# Side-chain replacements in a minibinder for a TfoX N-terminal domain protein

The target is a TfoX N-terminal domain-containing protein from Saprospirales.

Target sequence: MAFSPDYLEFVLEQLEGFGPITHKKMFGGVGFYKDGLMFGGLMNGILHFKVDDQTRPEFIRRGMEPFAHGKTPKKLPTYYQVPVEIIEDRDELTAWAEKAYAAALTGKKK

Starting binder sequence: DQIREIRRDFDDLMDSDFGPDEFAFATARIGELDEDIGDEFLAELERIAAEEEDGDAGDSRRFKRRIRRAFRKYVRKLIRKLRRRQ

The predicted pose of the binder on its target:
Amino acid sequence: MAFSPDYLEFVLEQLEGFGPITHKKMFGGVGFYKDGLMFGGLMNGILHFKVDDQTRPEFIRRGMEPFAHGKTPKKLPTYYQVPVEIIEDRDELTAWAEKAYAAALTGKKK
Amino acid sequence: DQIREIRRDFDDLMDSDFGPDEFAFATARIGELDEDIGDEFLAELERIAAEEEDGDAGDSRRFKRRIRRAFRKYVRKLIRKLRRRQ
């Protein structure tokens, strides 16, 4: 599991409108945090956002896959790939990141 | 080397305010290195999450203790197995 440093920089630039965030390199990936709460990450070099039952359908409608790992593979249904057209549009990415952060807040209450 | 990287990332994660989402990276990495250990770790995380949801949602200290214990157990298991390969 690996990521491109240049791609990480690009993603951070595209997220500037979402407000202050931090990131942490871990286990060959990157976690993205707002207010200490993880809302997304670079997983297998691809940007993923956290989802809940309200937001997951839009990811699926756009053909996005959940994070998957291993040889089987194993799927983590709480994180989905973010569409390229969203990543390239800062206003859209901000809106999707806000929903990912809201999903993360809902998961924390559990 | 690989073992040192695993130990470093484990220590860094445990120093943060963490939950099952932060362990997604660790689960993926462990599964890449050893599928059986990765499967056991994931199953244990799912069991802990299910049992803590059935209880009072406010007992996050117990949840964190159980997750920490599981992570330490499976990281040690992985490291022992990697040493046998080296």

All structures and binding outcomes here are computed from models of the complex, not measured.

## 1. p.Arg29Asn, p.Asp54Ala, p.Ala57Tyr and p.Ile67Leu

With these replacements, the predicted complex seems more tightly bound than the starting one. In binder helix 2, Arg29 lies against target Phe27, whereas the shorter, neutral Asn29 hydrogen-bonds to target Asn44. Binder Tyr57, in a loop, grazes target Lys110, while positions 54 and 67 make no lasting contact before or after.

The pose also moves: binder Ile6 reaches target Phe27, and binder Asp21 loses its salt bridge to target Lys50. No single replacement can take the credit. This variant becomes the parent sequence.

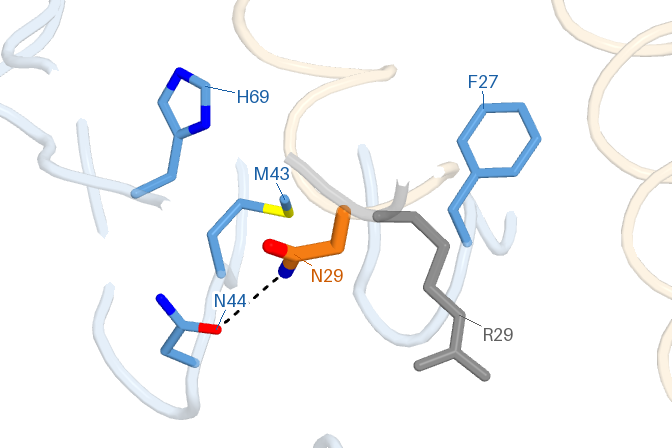
Binder p.Arg29Asn is shown near target Phe27, Met43, Asn44 and His69, with the old side chain gray, the new one orange and target residues blue. These views use one predicted model apiece and draw its polar contacts as dashes; the description keeps to bonds found in a majority of the models.

## 2. p.Ala24Leu

Relative to the parent sequence, p.Ala24Leu gives an equivalent predicted binder. Ala24 in helix 2 already rests against target Leu76, and the larger leucine only brushes it. Extra hydrophobic bulk appears to add little here, and alanine stays.

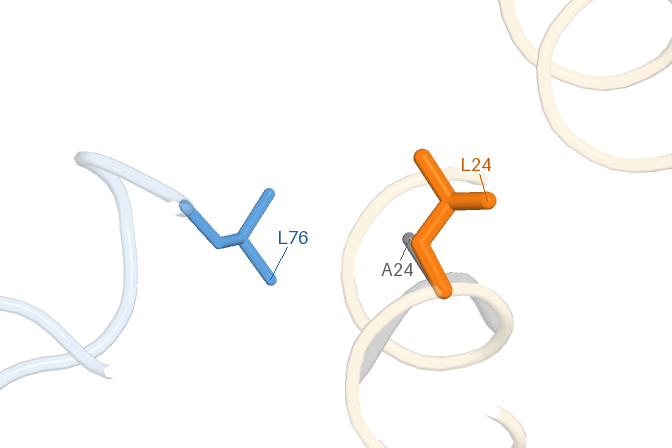
Binder p.Ala24Leu is shown beside target Leu76.

## 3. p.Glu22Asp, p.Phe25Tyr and p.Asp56Arg

Where these replacements are made, predicted affinity is preserved. Binder Phe25, in helix 2, sits among target Met26, Met38, Gly41, Met43, His48, Phe67 and Tyr79, a largely hydrophobic pocket. Tyrosine keeps a ring there and adds hydrogen bonds to target His48 and the Gly41 backbone, though it loses Met38.

Binder Asp22 retains the salt bridge that Glu22 makes with target Lys50 and also hydrogen-bonds to target Tyr79. Loop position 56 stays off the target. The new hydrogen bonds bring no net gain, perhaps because burying polar groups costs them their bonds to water. The parent sequence stands.

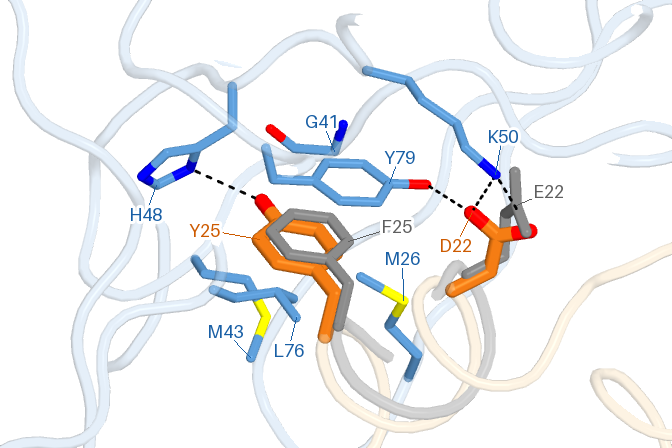
Binder p.Phe25Tyr and p.Glu22Asp are shown with target residues including Gly41, His48, Lys50 and Tyr79.

## 4. p.Phe10Arg, p.Phe25Ile and p.Ala28Leu

The predicted outcome for these replacements, compared with the parent sequence, is a loss. Binder Ile25 keeps target Met38, Met43 and Tyr79 but gives up Met26, Gly41, His48 and Phe67. In helix 1, Arg10 only skims target Phe27, which Phe10 packs against. Binder Leu28 adds target Leu76 to the Phe67 and His69 contacts of alanine, and the pose changes. Removing the aromatic rings plausibly outweighs that addition, and the variant is dropped.

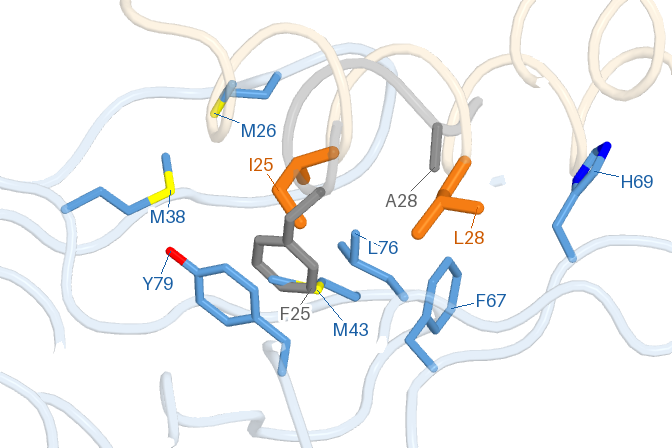
Binder p.Phe25Ile and p.Ala28Leu are shown with target residues including Met43, Phe67, His69 and Leu76.

## 5. p.Asp9Ser, p.Phe25Leu, p.Tyr57Arg and p.Asp59Asn

With the parent sequence as the baseline, this combination sharply lowers predicted affinity. Binder Leu25 reaches only target Met43, Phe67 and Tyr79, suggesting that hydrophobicity without a ring does not fill the pocket.

In helix 1, Asp9 lies along target Lys25, Met26 and Phe27 and hydrogen-bonds to the Phe27 backbone. Serine still touches Phe27 but loses the rest. Binder Arg57 gives up the light contact with target Lys110, and loop position 59 remains uninvolved. The parent sequence is kept.

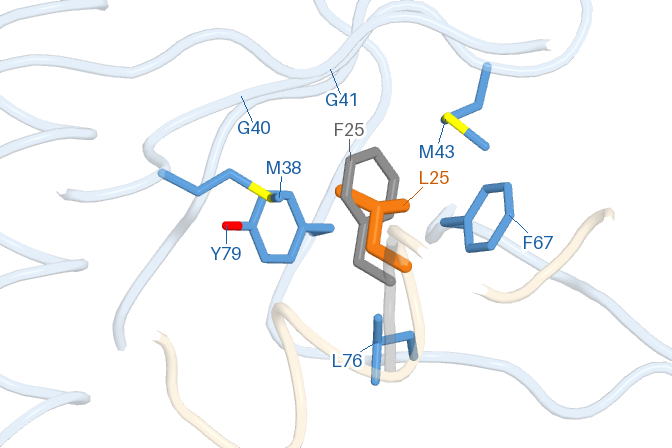
Binder p.Phe25Leu is shown with target residues including Met38, Met43, Phe67 and Tyr79.

## 6. p.Asp9Ile, p.Asp21Trp and p.Phe25Val

With these replacements, the modelled complex seems far more loosely bound. No reliable pose emerges, so we can reason only from the parent's contacts. Binder Ile9 has no side-chain group to hydrogen-bond to the target Phe27 backbone, and Val25 is much smaller than the ring it replaces. Trp21 puts bulk where a helix 2 aspartate meets target Thr78. Any of these could contribute, and none is kept.

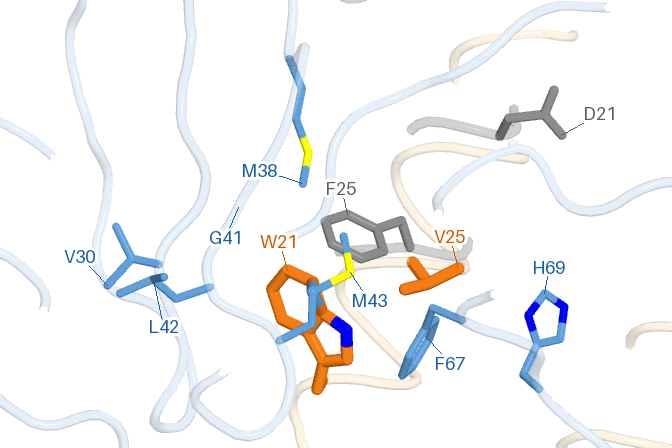
Binder p.Phe25Val and p.Asp21Trp are shown with target residues including Met38, Gly41, Met43 and Phe67.

## 7. p.Ile6Tyr, p.Phe10Tyr, p.Leu13Phe and p.Glu22Ile

Relative to the parent sequence, this set makes a much poorer predicted binder, with no dependable placement on the target. Binder positions 6, 10 and 13 in helix 1 all face target Phe27, and enlarging them together may crowd it. Binder Ile22 also removes the charge that pairs with target Lys50. These effects cannot be separated, and the variant is discarded.

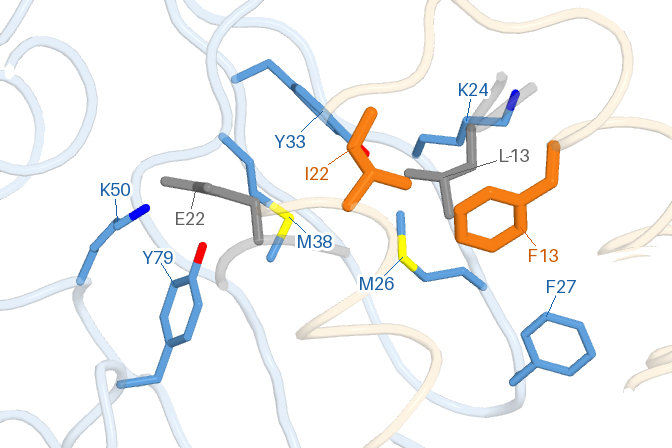
Binder p.Glu22Ile and p.Leu13Phe are shown with target residues including Phe27, Tyr33, Met38 and Lys50.

## 8. p.Ala43Glu

Where p.Ala43Glu is made, the binder's predicted affinity holds steady. Neither side chain at this helix 3 position has a persistent target contact. A salt bridge between binder Asp39 and target Lys71 disappears, which suggests that the pair contributes little. The parent sequence is unchanged.

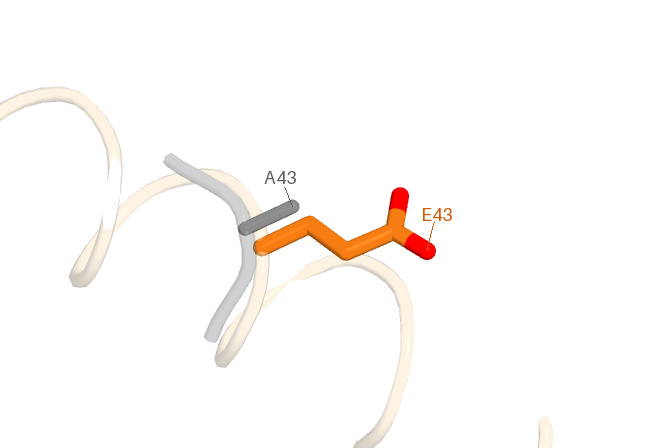
Binder p.Ala43Glu is shown, with no target residue near enough to draw.

## 9. p.Ile6Asp, p.Asp9Trp, p.Ala26Ile and p.Tyr57Trp

The predicted outcome for these replacements, against the parent sequence, is a large loss, and the pose is uncertain. Binder Asp6 puts a charge where isoleucine meets the target Phe27 ring, while Trp9 replaces a small hydrogen-bonding residue with a bulky one. Binder Ala26 lightly touches target Met26, Phe27, Met38 and Met43, so isoleucine may lack room. Trp57 alters the faint contact with target Lys110. Nothing is carried forward.

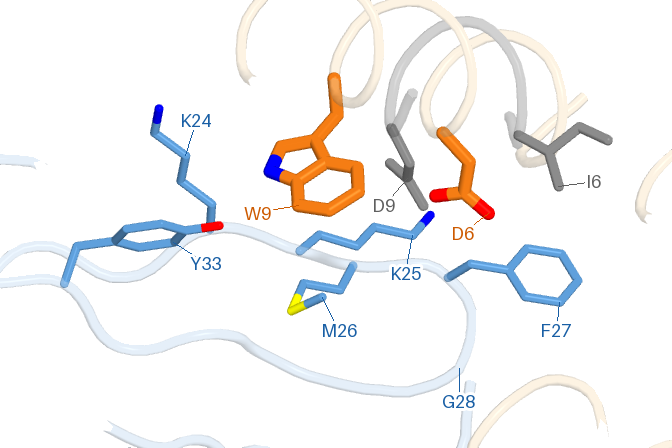
Binder p.Asp9Trp and p.Ile6Asp are shown with target residues including Lys25, Met26 and Phe27.

## 10. p.Tyr57Trp

With the parent sequence as the baseline, p.Tyr57Trp alone leaves predicted affinity about level. Either ring on this binder loop merely grazes target Lys110. The loss in variant 9 therefore probably comes from the other replacements. Tyrosine is retained.

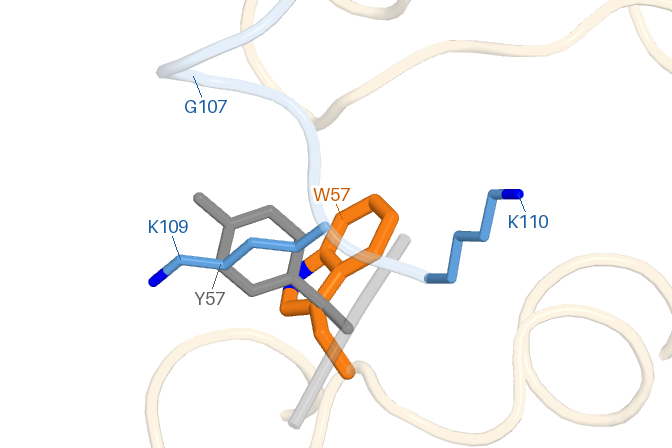
Binder p.Tyr57Trp is shown near target Gly107, Lys109 and Lys110.

## 11. p.Glu22Leu, p.Asp39Glu, p.Glu46Asp and p.Asp59Pro

With these replacements, the predicted complex seems much more weakly held and has no trustworthy pose. Binder Leu22 cannot form the glutamate's salt bridge to target Lys50. In helix 3, positions 39 and 46 keep their charge but change their reach toward target Lys71 and Lys74. Pro59 restricts a binder loop at a position without target contact. As in variant 7, losing the acid at 22 is one possible cause. The parent sequence stays.

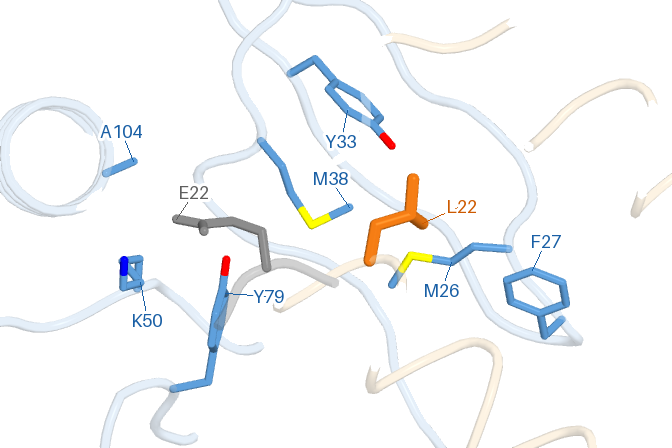
Binder p.Glu22Leu is shown with the variant laid onto the earlier design's pose, near target residues including Met38, Lys50 and Tyr79.

## 12. p.Ile6Asp, p.Ala28Gln, p.Ile30Phe and p.Asp59Phe

Relative to the parent sequence, this combination yields a far poorer predicted binder that cannot be placed reliably. Binder Ile6 and Ile30 both lie against target Phe27; one becomes charged and the other larger. Gln28 brings a long polar side chain to where alanine meets target Phe67 and His69, while Phe59 replaces a residue with no target contact. Disturbed hydrophobic packing is a reasonable inference, and the variant is set aside.

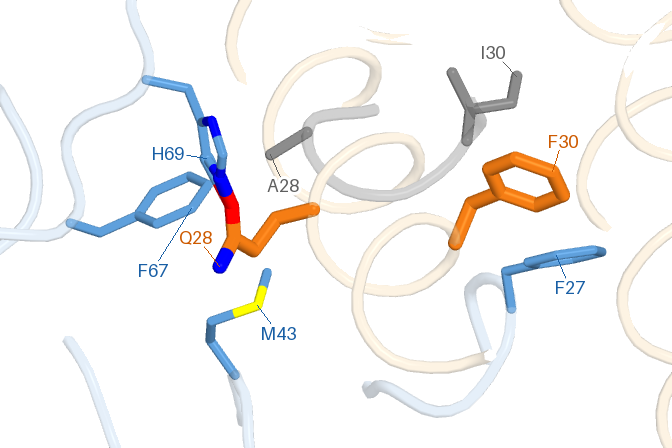
Binder p.Ala28Gln and p.Ile30Phe are shown with target Phe27, Met43, Phe67 and His69.

## 13. p.Phe25Gln

Where p.Phe25Gln is made, predicted affinity falls steeply and no convincing pose remains. Here binder position 25 is isolated. A flexible, polar amide probably cannot replace the broad ring face among the target's methionines and aromatic residues. This agrees with the tolerance of tyrosine and the losses in variants carrying isoleucine, leucine or valine. Phe25 stays.

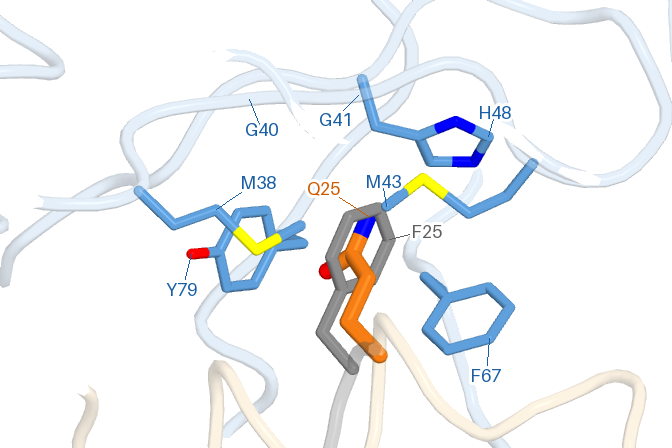
Binder p.Phe25Gln is shown with target residues including Met38, Met43, His48, Phe67 and Tyr79.

## 14. p.Asp9Val

The predicted outcome for p.Asp9Val, compared with the parent sequence, is a loss. Binder Val9 still packs along target Lys25, Met26 and Phe27, but the hydrogen bond to the Phe27 backbone is gone. Neighboring binder Phe10 also leaves that ring. Position 9 seems to need a hydrogen-bonding group as well as packing, although valine's poor fit to helices may contribute. The replacement is not kept.

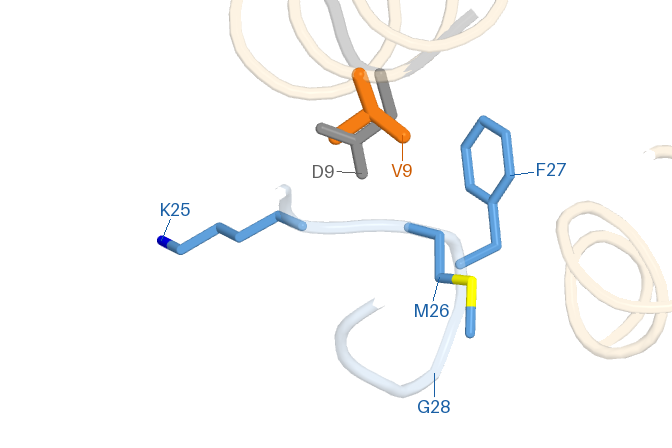
Binder p.Asp9Val is shown beside target Lys25, Met26, Phe27 and Gly28.

## 15. p.Ile6Leu, p.Phe25His and p.Ala28Phe

With the parent sequence as the baseline, these replacements greatly lower predicted affinity and leave the pose unresolved. Binder His25 is aromatic, but smaller and more polar than phenylalanine. Phe28 may crowd target Phe67 and His69, whereas Leu6 is a modest change beside target Phe27. A ring at binder position 25 may not suffice without the right size and polarity, though this variant cannot establish that. It is dropped.

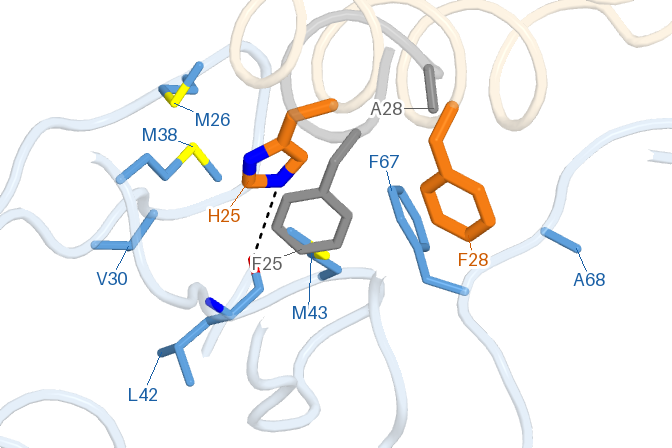
Binder p.Phe25His and p.Ala28Phe are shown with target residues including Met26, Met38, Met43 and Phe67.

## 16. p.Phe10Ile, p.Asp17Leu, p.Glu22Pro and p.Asn29Ser

With these replacements, the modelled complex seems far less tightly bound, and its arrangement is unclear. Binder Leu17, in a loop, and Pro22 remove the acids that pair with target Lys108 and Lys50. Proline may also distort helix 2. Binder Ile10 removes a ring from beside target Phe27, and Ser29 shortens the side chain that hydrogen-bonds to target Asn44. The causes remain entangled, and the parent sequence stands.

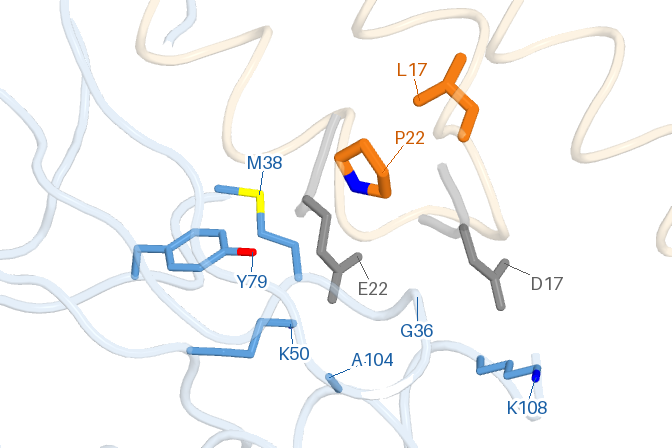
Binder p.Glu22Pro and p.Asp17Leu are shown with target residues including Gly36, Lys50 and Lys108.

## 17. p.Asp9Gln, p.Leu13Phe, p.Phe25Glu and p.Asp39Ser

Relative to the parent sequence, this set makes a much weaker predicted binder with no settled pose. Binder Glu25 would put a charge into the hydrophobic pocket, the likeliest cause given variant 13. Binder Gln9 remains capable of hydrogen bonding, Phe13 adds bulk near target Phe27 and Tyr33, and Ser39 removes the charge facing target Lys71. Their separate effects are unknown, and the variant is discarded.

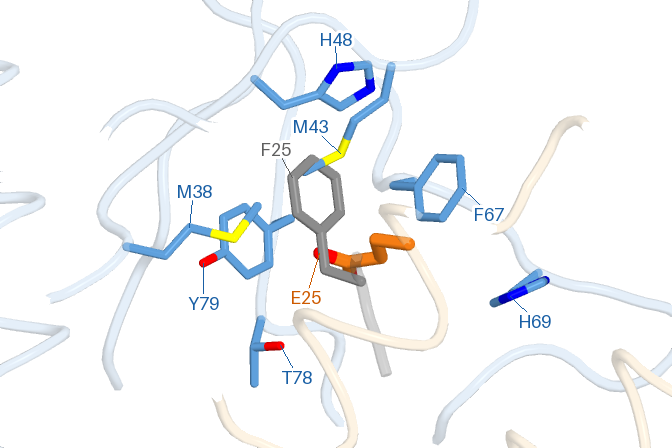
Binder p.Phe25Glu is shown with target residues including Met38, Met43, His48, Phe67 and Tyr79.

## 18. p.Ile6Tyr, p.Asp9Gln and p.Thr27Gly

Where these replacements are made, predicted affinity climbs. Binder Tyr6 takes over the packing against target Phe27, now ring against ring. Gln9 keeps a hydrogen bond to that residue's backbone and still touches target Lys25. In binder helix 2, Gly27 gives up the threonine's contact with target Phe27, possibly making room.

The binder repositions: its Pro20 meets target Pro77 and its Asp21 regains the salt bridge to target Lys50, while its Phe10 leaves target Phe27. The gain belongs to the group. Tyr6 and Gln9 also appear in variants 7 and 17, respectively, so a poor combination need not condemn each member. This variant becomes the parent sequence.

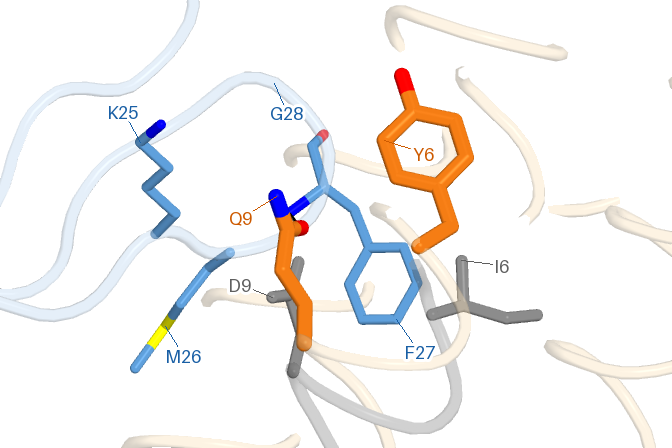
Binder p.Asp9Gln and p.Ile6Tyr are shown beside target Lys25, Met26, Phe27 and Gly28.

## 19. p.Ser60Arg

The predicted outcome for p.Ser60Arg, compared with the new parent sequence, is a gain. Ser60 in binder helix 4 has no lasting target contact. Arginine packs against target Lys110 and hydrogen-bonds to its backbone, so its length and hydrogen-bond donors probably help despite the like-charged side chains. Binder Phe25 also picks up target His48. The replacement is kept.

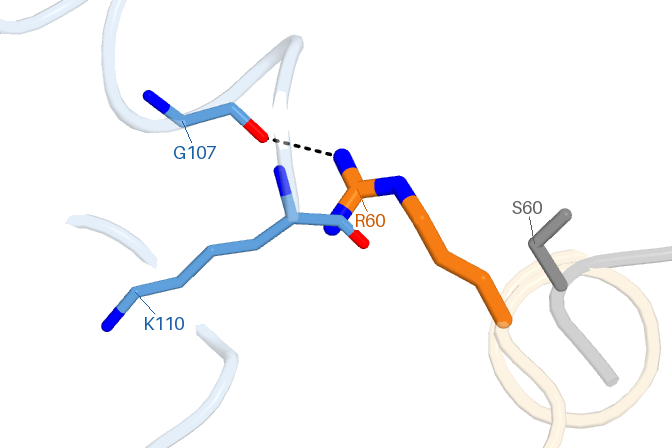
Binder p.Ser60Arg is shown near target Gly107 and Lys110.

## What the target wants from a binder

The best design is variant 19, which includes the replacements from variants 1 and 18. It is predicted to bind far better than the start, with a confidently modelled interface.

Final binder sequence: DQIREYRRQFDDLMDSDFGPDEFAFAGANIGELDEDIGDEFLAELERIAAEEEAGDYGDRRRFKRRLRRAFRKYVRKLIRKLRRRQ

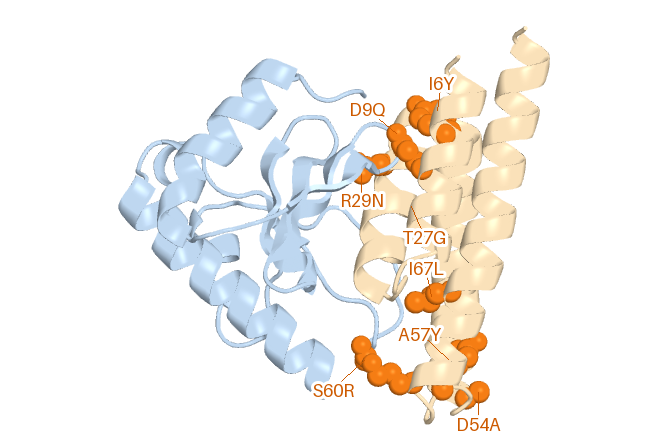
The final complex shows the target in pale blue, the binder in pale orange and side chains that differ from the start as orange spheres.

The predictions favor a large aromatic ring at binder position 25, in the pocket lined by target Met26, Met38, Met43, His48 and Tyr79. Phenylalanine fits, and tyrosine appears tolerated. They also favor hydrophobic packing around target Phe27, supplied by binder Tyr6, Leu13, Ile30, Leu33, Phe71, Val75 and Leu78, with glutamine or aspartate at position 9 to hydrogen-bond to its backbone.

Around these sites, the favored designs keep acids at binder positions 21 and 22 near target Lys50 and Tyr33, and a short amide at 29, though none of these is tested alone. Alanine suffices at binder positions 24 and 28, and arginine at 60 extends the interface to target Lys110.

The predictions argue against smaller, nonaromatic or charged residues at binder position 25, and against purely hydrophobic ones at 9. More tentatively, because the evidence comes from combined replacements, they disfavor charge at binder positions 6 and 10, added bulk at 26, 28 and 30, and loss of the acid at 22.